Q: The site on this putative bacterial response regulator is a mostly helical surface, with methionine, isoleucine and aromatic rings bordered by charged side chains. How does a binder cover the greasy part while accommodating the charges?

The target sequence is: MQNDQCRGRVLVMDDDEDIRMIAGFYLERCGFSADFAEDGKQAVELYGTALSQGRRYAAVIMDLSVPGRMGGLEAIARITEVDPNLIAFISSGSTEFLDQVEMERLSIRGILPKPFRENDISQLIEAIGTP

The starting minibinder, 65 residues long, is: PTLEERIAQAVKEKKERAKRVRKMLVYNGREAGYSKAGVEQFKKEFAGYVERYIVILKARMRAAN

Folding the sequences together gives this model.
């Protein structure tokens, strides 16, 4: 049973189910619950639905790229258009490059390694927990 | 296949995935300097997470029908 006093719900987008399972585990250890998306399009849809129902996600963690599908940067851009208060992180592999100019333009709060670990969640907690 | 057969296959797939993820979590714990006891606690907590993950999976599959 989910804890009624959780820190909030986080949307994790990654096409790799192993990564999604790892993310959910570490998020739960830190007091979050998680919803999952397989690509950027699904993430935008889930976020929009949650927002329209008054259940805004505490943060999103978006895979930088999904081969042949919408990646994290475009998804963040689309979500920001309907929720300027979006708290967004990019999940990136060791060989991927992220344009610093684009990060600043989209107000991306940070980059989490893929797969991320419990210590990486501290960035998320800091961003969400600031009153 | 029946609903229960689809559920059983999905559960099997998640358990196989959990084995891979568990190895990764053990590796990560060792890299972070966790003691042998700390790694065993990690494994126990992950096993509990997988059980809840599977309960939720089954509930979602049944609700979709």
């Amino acid at each position: 049973m989910q804890n009624d006093q959780c820190r909030g719900r986080v949307l994790v987008m990654d096409d790799d189910e192993d990564i999604r399972m790892i993310a959910g585990f570490y998020l739960e250890r830190c007091g979050f619950s998680a919803d999952f998306a397989e690509d950027g399009k699904q993430a935008v849809e889930l976020y929009g639905t949650a927002l329209s129902q008054g259940r805004r996600y505490a943060a999103v963690i978006m895979d930088l790229s999904v081969p042949g599908r919408m990646g994290g940067l475009e998804a963040i851009a689309r979500i920001t258009e309907v929720d300027p208060n979006l708290i967004a992180f990019i999940s990136s592999g060791s060989t991927e490059f992220l344009d610093q100019v684009e990060m600043e333009r989209l107000s991306i709060r940070g980059i989490l390694p893929k797969p991320f670990r419990e210590n990486d969640i501290s960035q998320l907690i800091e961003a969400i927990g600031t009153p | 296949p029946t609903l229960e057969e689809r559920i059983a296959q999905a559960v099997k797939e998640k358990k196989e995935r959990a084995k891979r993820v568990r190895k990764m979590l053990v590796y990560n714990g060792r890299e972070a300097g966790y003691s042998k006891a700390g790694v065993e606690q990690f494994k126990k907590e992950f096993a509990g997470y997988v059980e809840r993950y599977i309960v939720i999976l089954k509930a979602r599959m049944r609700a979709a029908n």

A: It lays two helices against the site, and substitutions show what each position prefers. All structures and binding effects here come from computed models of the complex, not from measurements.

Q: What does V21Y do in the binder's first helix?

A: Predicted binding is sharply reduced. The binder's V21 sits against target D18, M21 and I22, and with tyrosine there the model finds no reliable placement for the binder. The ring is probably too large for the space that valine fills.

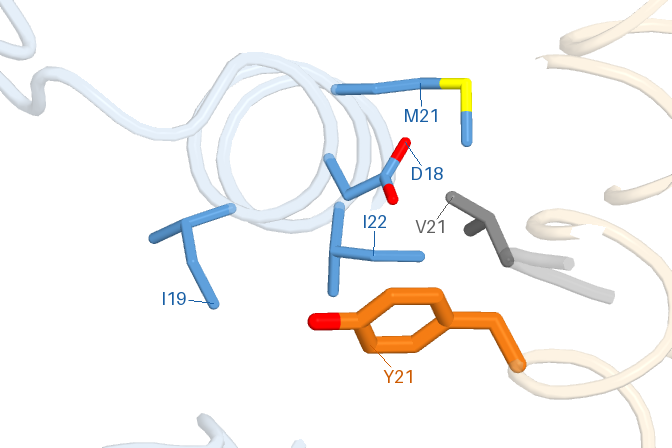
V21Y is shown near target D18, I19, M21 and I22, with the old side chain gray, the new one orange and target residues blue. Throughout, dashed lines are the polar contacts of just the one model drawn; only those that persist from model to model count as bonds in the text.

Q: And Y49S, in the second helix?

A: This mutant is expected to be a much weaker binder. Y49 lies across target G24, F25 and E28, while the serine version has no dependable docking arrangement. Glycine leaves room on a helix surface, and serine is likely too small and polar to cover it.

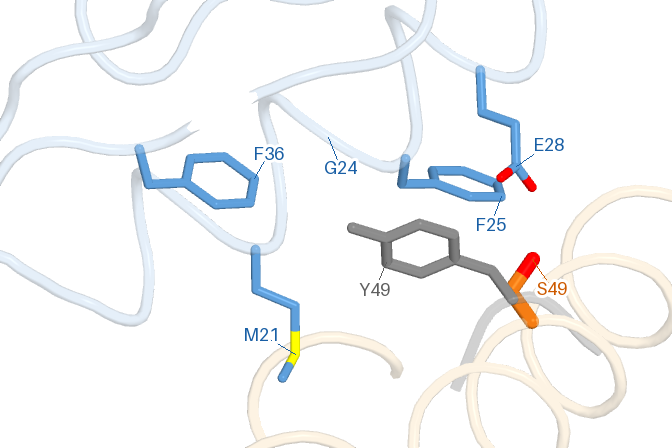
Y49S is overlaid on the baseline pose beside target M21, G24, F25, E28 and F36.

Q: How about E45Y?

A: The predicted effect is negative. On the second helix, E45 touches target F25 and forms a salt bridge with target R29. Tyrosine rests against both but has no charge, which suggests that the ring cannot make up for the ion pair.

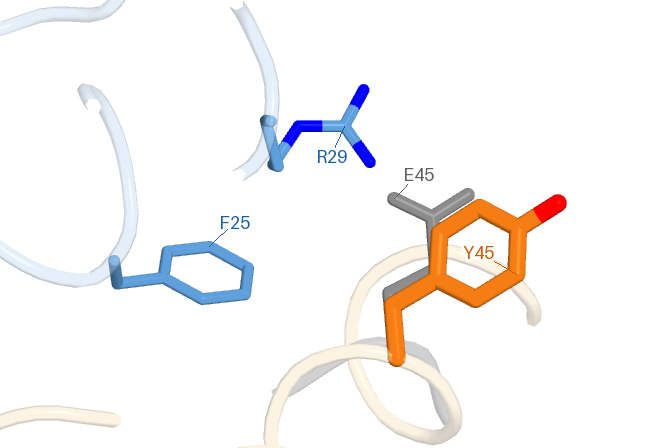
E45Y is shown with target F25 and R29.

Q: What happens with L25K?

A: By the model, it is far less likely to bind. The first helix's L25 nestles against target F25 and Y26, and lysine leaves the binder's placement uncertain. Burying a charge beside those rings is presumably costly.

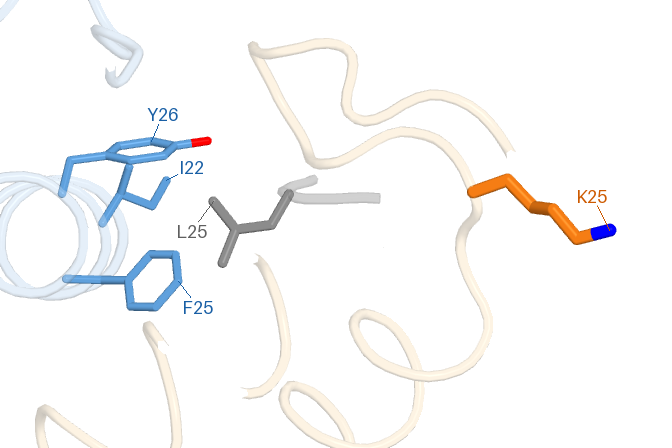
L25K is overlaid on the baseline pose near target I22, F25 and Y26.

Q: And N28R, further along that helix?

A: Predicted binding is essentially unchanged. N28 leans on target R117. Arginine keeps that contact and adds a hydrogen bond to the backbone of target P115, but it also brings a positive charge close to R117. The attraction and repulsion may cancel, and the starting design remains the baseline.

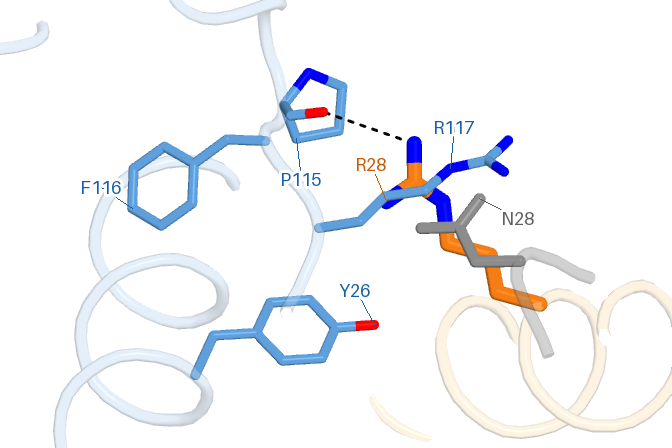
N28R appears beside target Y26, P115, F116 and R117.

Q: What about V21F together with L25S?

A: The pair is computed to be strongly unfavorable. The original residues span target D18, M21, I22, F25 and Y26, and the mutant yields no trustworthy complex. Phenylalanine may crowd the interface while serine leaves the aromatic rings uncovered, but their effects cannot be separated.

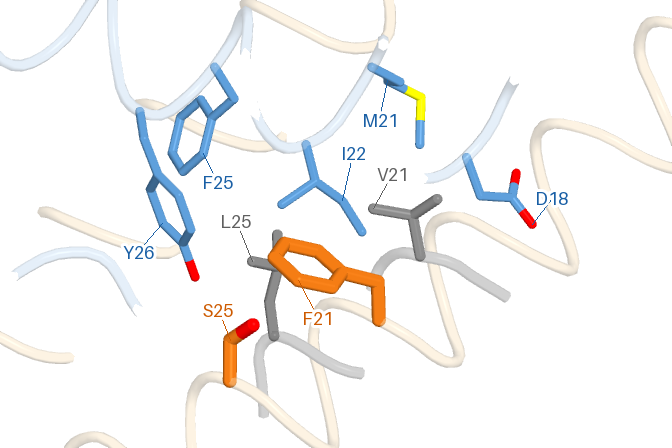
V21F and L25S are shown with target D18, M21, I22, F25 and Y26.

Q: And A18T with E31L, both in the first helix?

A: Predicted binding is reduced. A18 only grazes target M21, whereas threonine settles against it, and binder L25 gains contact with target I22. Leucine loses the faint contact that E31 has with target R117. Removing an acid near that arginine could matter, but the contacts do not clearly explain the decline.

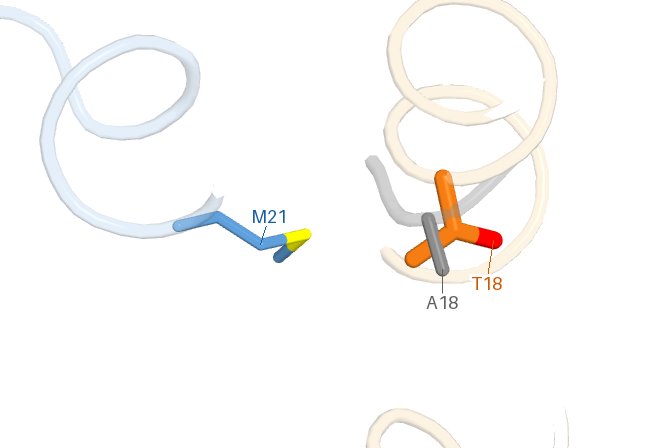
A18T is shown next to target M21.

Q: What does N28Q do?

A: The predicted effect is positive and large. Glutamine retains the contact with target R117 and adds hydrogen bonds to target Y26 and the backbone of target F116. In the binder's loop, Y34 also gains a hydrogen bond to target E118. A neutral amide can both donate and accept, which seems to suit this polar edge. This mutant becomes the baseline.

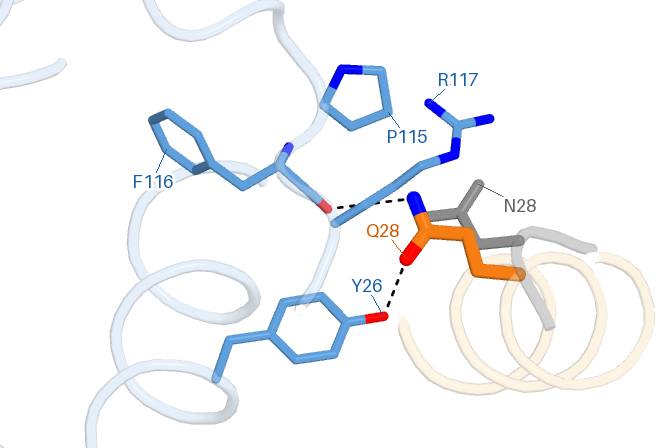
N28Q appears with target Y26, P115, F116 and R117.

Q: How do Y49D and R52D fare on that baseline?

A: The mutant is much less likely to bind, by the model. Y49 covers target G24, F25 and E28, and R52 pairs with that same glutamate. With the aspartates, no convincing bound arrangement emerges. Lost nonpolar cover and repulsion from target E28 are both plausible causes.

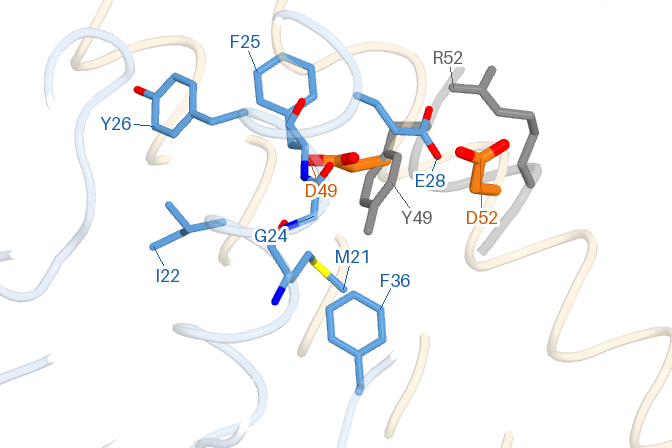
Y49D and R52D are overlaid on the baseline pose near target residues including G24, F25 and E28.

Q: What about R17A with M24I?

A: Predicted binding is improved, and both substitutions join the baseline. On the first helix, R17 contacts target E17, D18 and M21, with salt bridges to the acids, while alanine touches only E17. M24 meets target I22 and P115, and isoleucine keeps only I22. Binder Y53 also loses a hydrogen bond to target E17.

In return, binder A18 now rests on target M21, and binder R20 on target D18. Shorter side chains may let the helix seat more closely, though neither substitution can be credited alone.

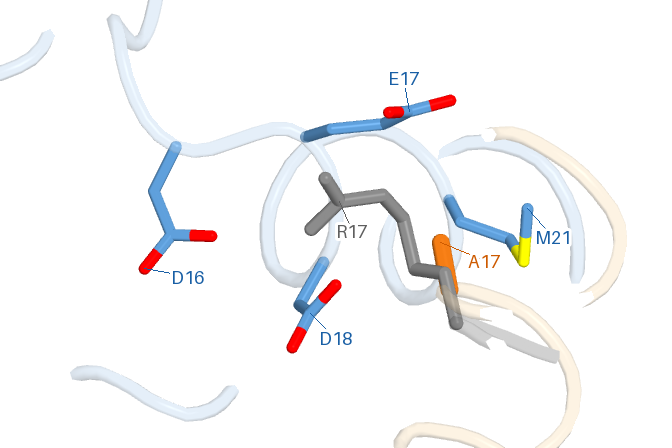
R17A is shown beside target D16, E17, D18 and M21.

Q: And if that alanine changes again, in A17Y?

A: That is expected to be a weaker binder. Tyrosine touches target E17 just as alanine does, but binder R20 no longer lies snugly against target D18. The extra bulk finds no new partner and may disturb the neighboring fit, so A17 stays.

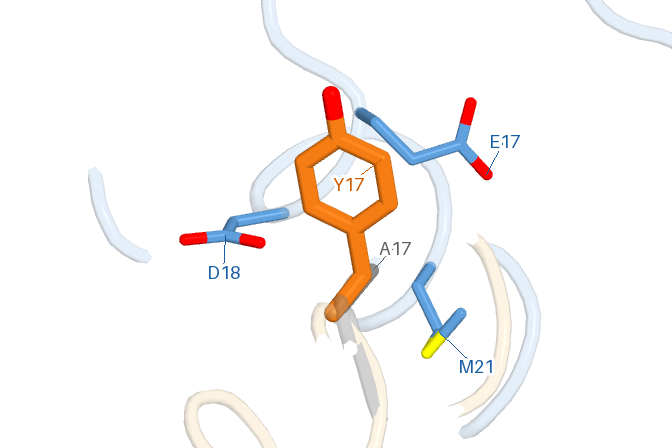
A17Y is shown with target E17, D18 and M21.

Q: What comes of K14T combined with the reversal Q28N?

A: The predicted effect is about neutral. Threonine replaces K14's packing and salt bridge at target E17 with a hydrogen bond, and binder Y53 gains packing and a hydrogen bond there too. Asparagine loses contact with target R117, yet keeps the hydrogen bonds to target Y26 and the F116 backbone, which it lacks in the starting design. Those bonds may therefore matter more than which amide supplies them. The baseline keeps K14 and Q28.

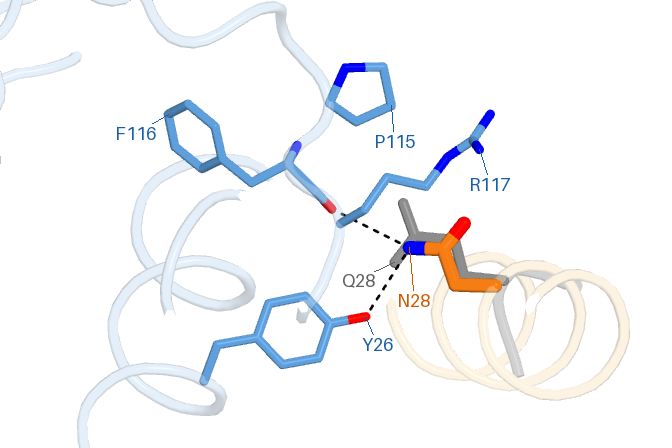
Q28N appears near target Y26, P115, F116 and R117.

Q: And K14T with Y34W?

A: Predicted binding stays about level. Threonine again hydrogen bonds to target E17 in place of the salt bridge. In the loop, tryptophan gives up Y34's bond to target E118 and only brushes target R29.

Binder F42 loses contact with target Y26 and R29, while binder I24 reaches target P115, binder L25 reaches target I22, and binder Y49 hydrogen bonds to the backbone of target F25. These shifts may offset one another, and neither substitution is kept.

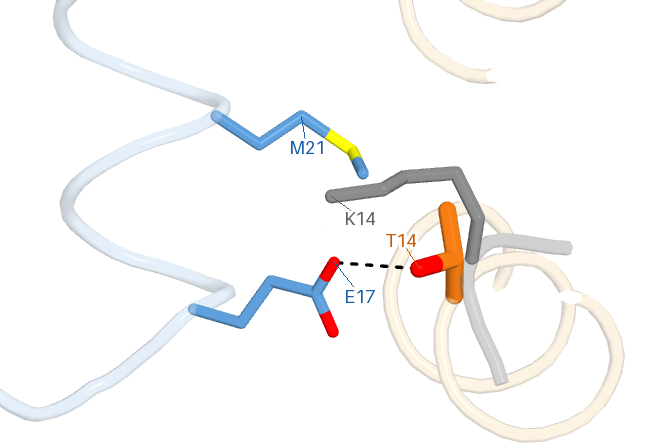
K14T is shown beside target E17 and M21.

Q: What do R20T and V21L do together?

A: Their predicted effect is strongly negative. Threonine loses R20's packing and salt bridge with target D18. Leucine keeps valine's partners, target D18, M21 and I22, but binder A17 parts from target E17, and binder A18 and F46 part from target M21, which binder Y49 now touches. The larger leucine may prop the surfaces apart, although the missing salt bridge could be just as important.

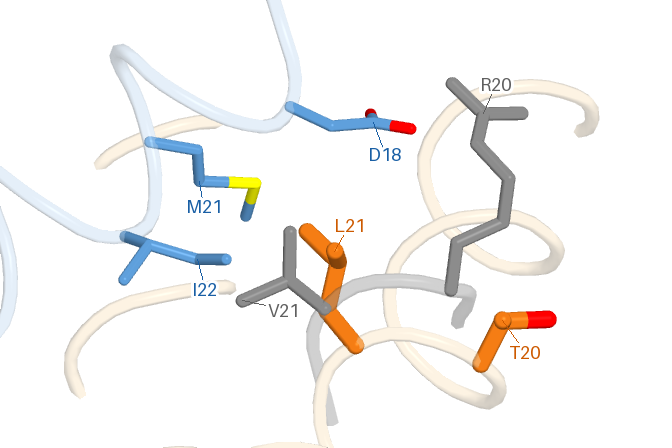
R20T and V21L are shown with target D18, M21 and I22.

Q: How about E31D?

A: It is computed to make little difference. In this baseline E31 forms a salt bridge with target R117, and aspartate does the same. The flexible arginine can apparently meet an acid of either length. E31 stays.

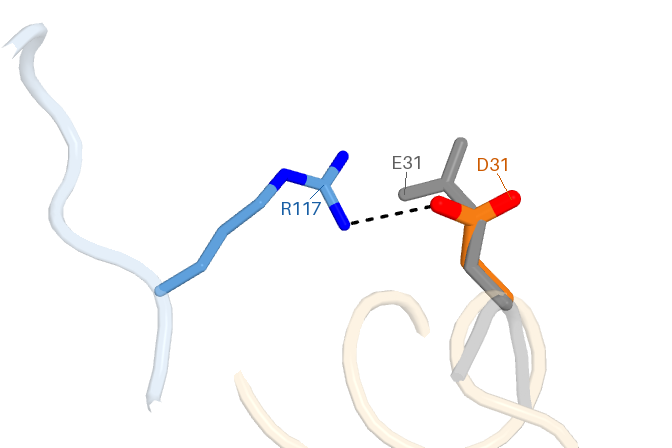
E31D is shown next to target R117.

Q: And L25Y?

A: This is expected to be a far weaker binder. Leucine contacts both target F25 and Y26, whereas tyrosine retains only F25. Taken with the lysine and serine mutants, this suggests a space suited to a medium-sized aliphatic side chain, where a long, flat ring fits poorly.

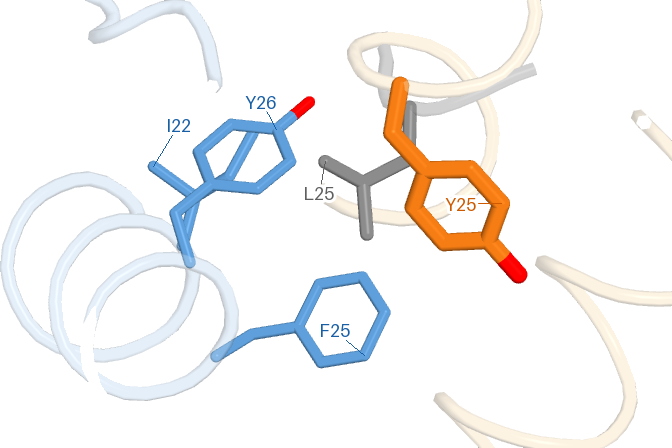
L25Y appears with target I22, F25 and Y26.

Q: What about K15R with F42V?

A: By the model, binding is about as likely as before. Neither lysine nor arginine at binder position 15 engages the target consistently. On the second helix, F42 touches target F25, Y26 and R29, while valine reaches only F25. The ring's wider reach seems dispensable here, and the baseline is unchanged.

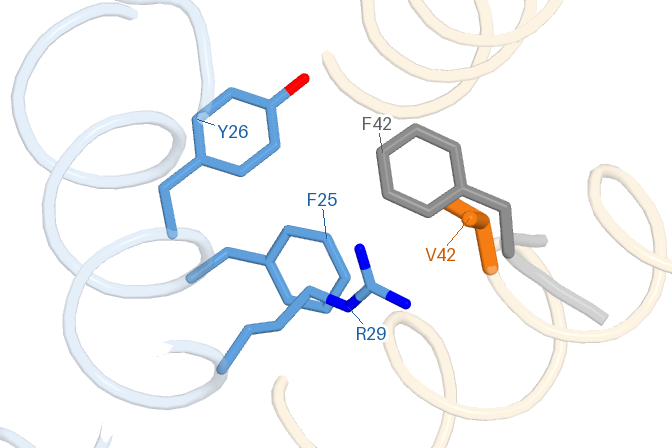
F42V is shown near target F25, Y26 and R29.

Q: And Y49L?

A: Predicted binding is roughly unchanged, so Y49 stays. Leucine loses target G24 but still covers target F25 and E28. Binder L25 gains packing with target I22, and binder Q28 with target Y26, while binder K14, R20 and E45 lose theirs with target E17, D18 and F25, respectively. Given the serine result, position 49 appears to need nonpolar bulk, though not necessarily a ring.

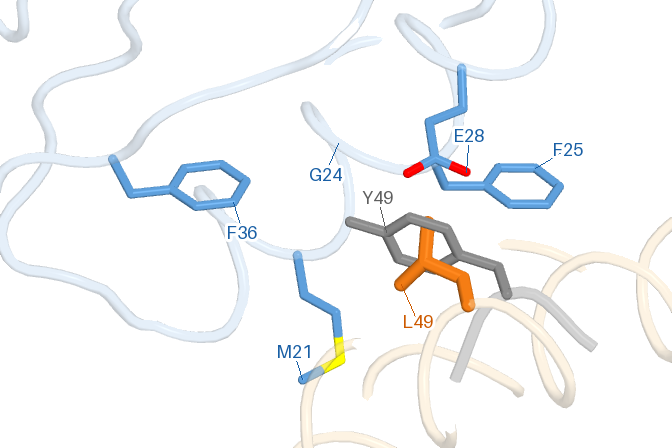
Y49L is shown with target M21, G24, F25, E28 and F36.

Q: Which design ranks best overall?

A: The one carrying R17A, M24I and N28Q. It is expected to be a much stronger binder than the starting design, and its interface is modelled with confidence.

Its sequence is: PTLEERIAQAVKEKKEAAKRVRKILVYQGREAGYSKAGVEQFKKEFAGYVERYIVILKARMRAAN

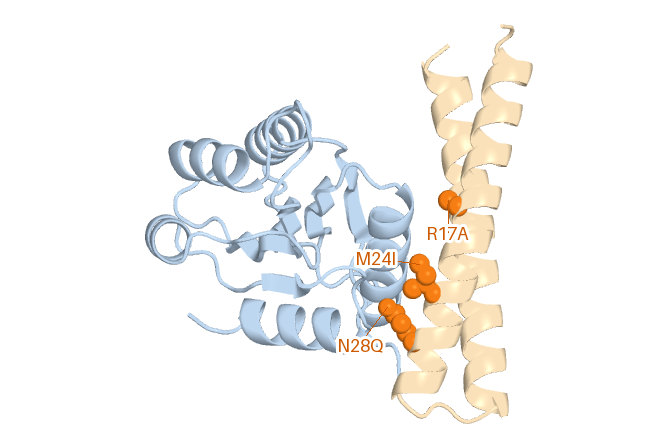
The whole final complex is shown with the target pale blue, the binder pale orange and the side chains from R17A, M24I and N28Q as orange spheres.

Q: So what does this target want from a binder?

A: The predictions favor closely fitted aliphatic residues at the center: binder V21 against target M21 and I22, and binder L25 against target F25 and Y26. The second helix completes the cover with F46 and a sizable hydrophobic residue at 49, either tyrosine or leucine. Alanine at binder position 17 and isoleucine at 24 are favored as a pair.

At the edge, they favor an amide at binder position 28 that hydrogen bonds to target Y26 and the F116 backbone, as glutamine does in both backgrounds. Complementary charges surround this: binder E45 with target R29, R20 with target D18, R52 with target E28, and either acid at 31 with target R117. The support for keeping R20 and R52 comes only from paired substitutions. Binder positions 14, 15, 34 and 42 look more forgiving.

The things to avoid, by the model, are aromatic rings at binder positions 21 and 25, a charged or small polar residue at 25 or 49, and tyrosine at 17 or 45.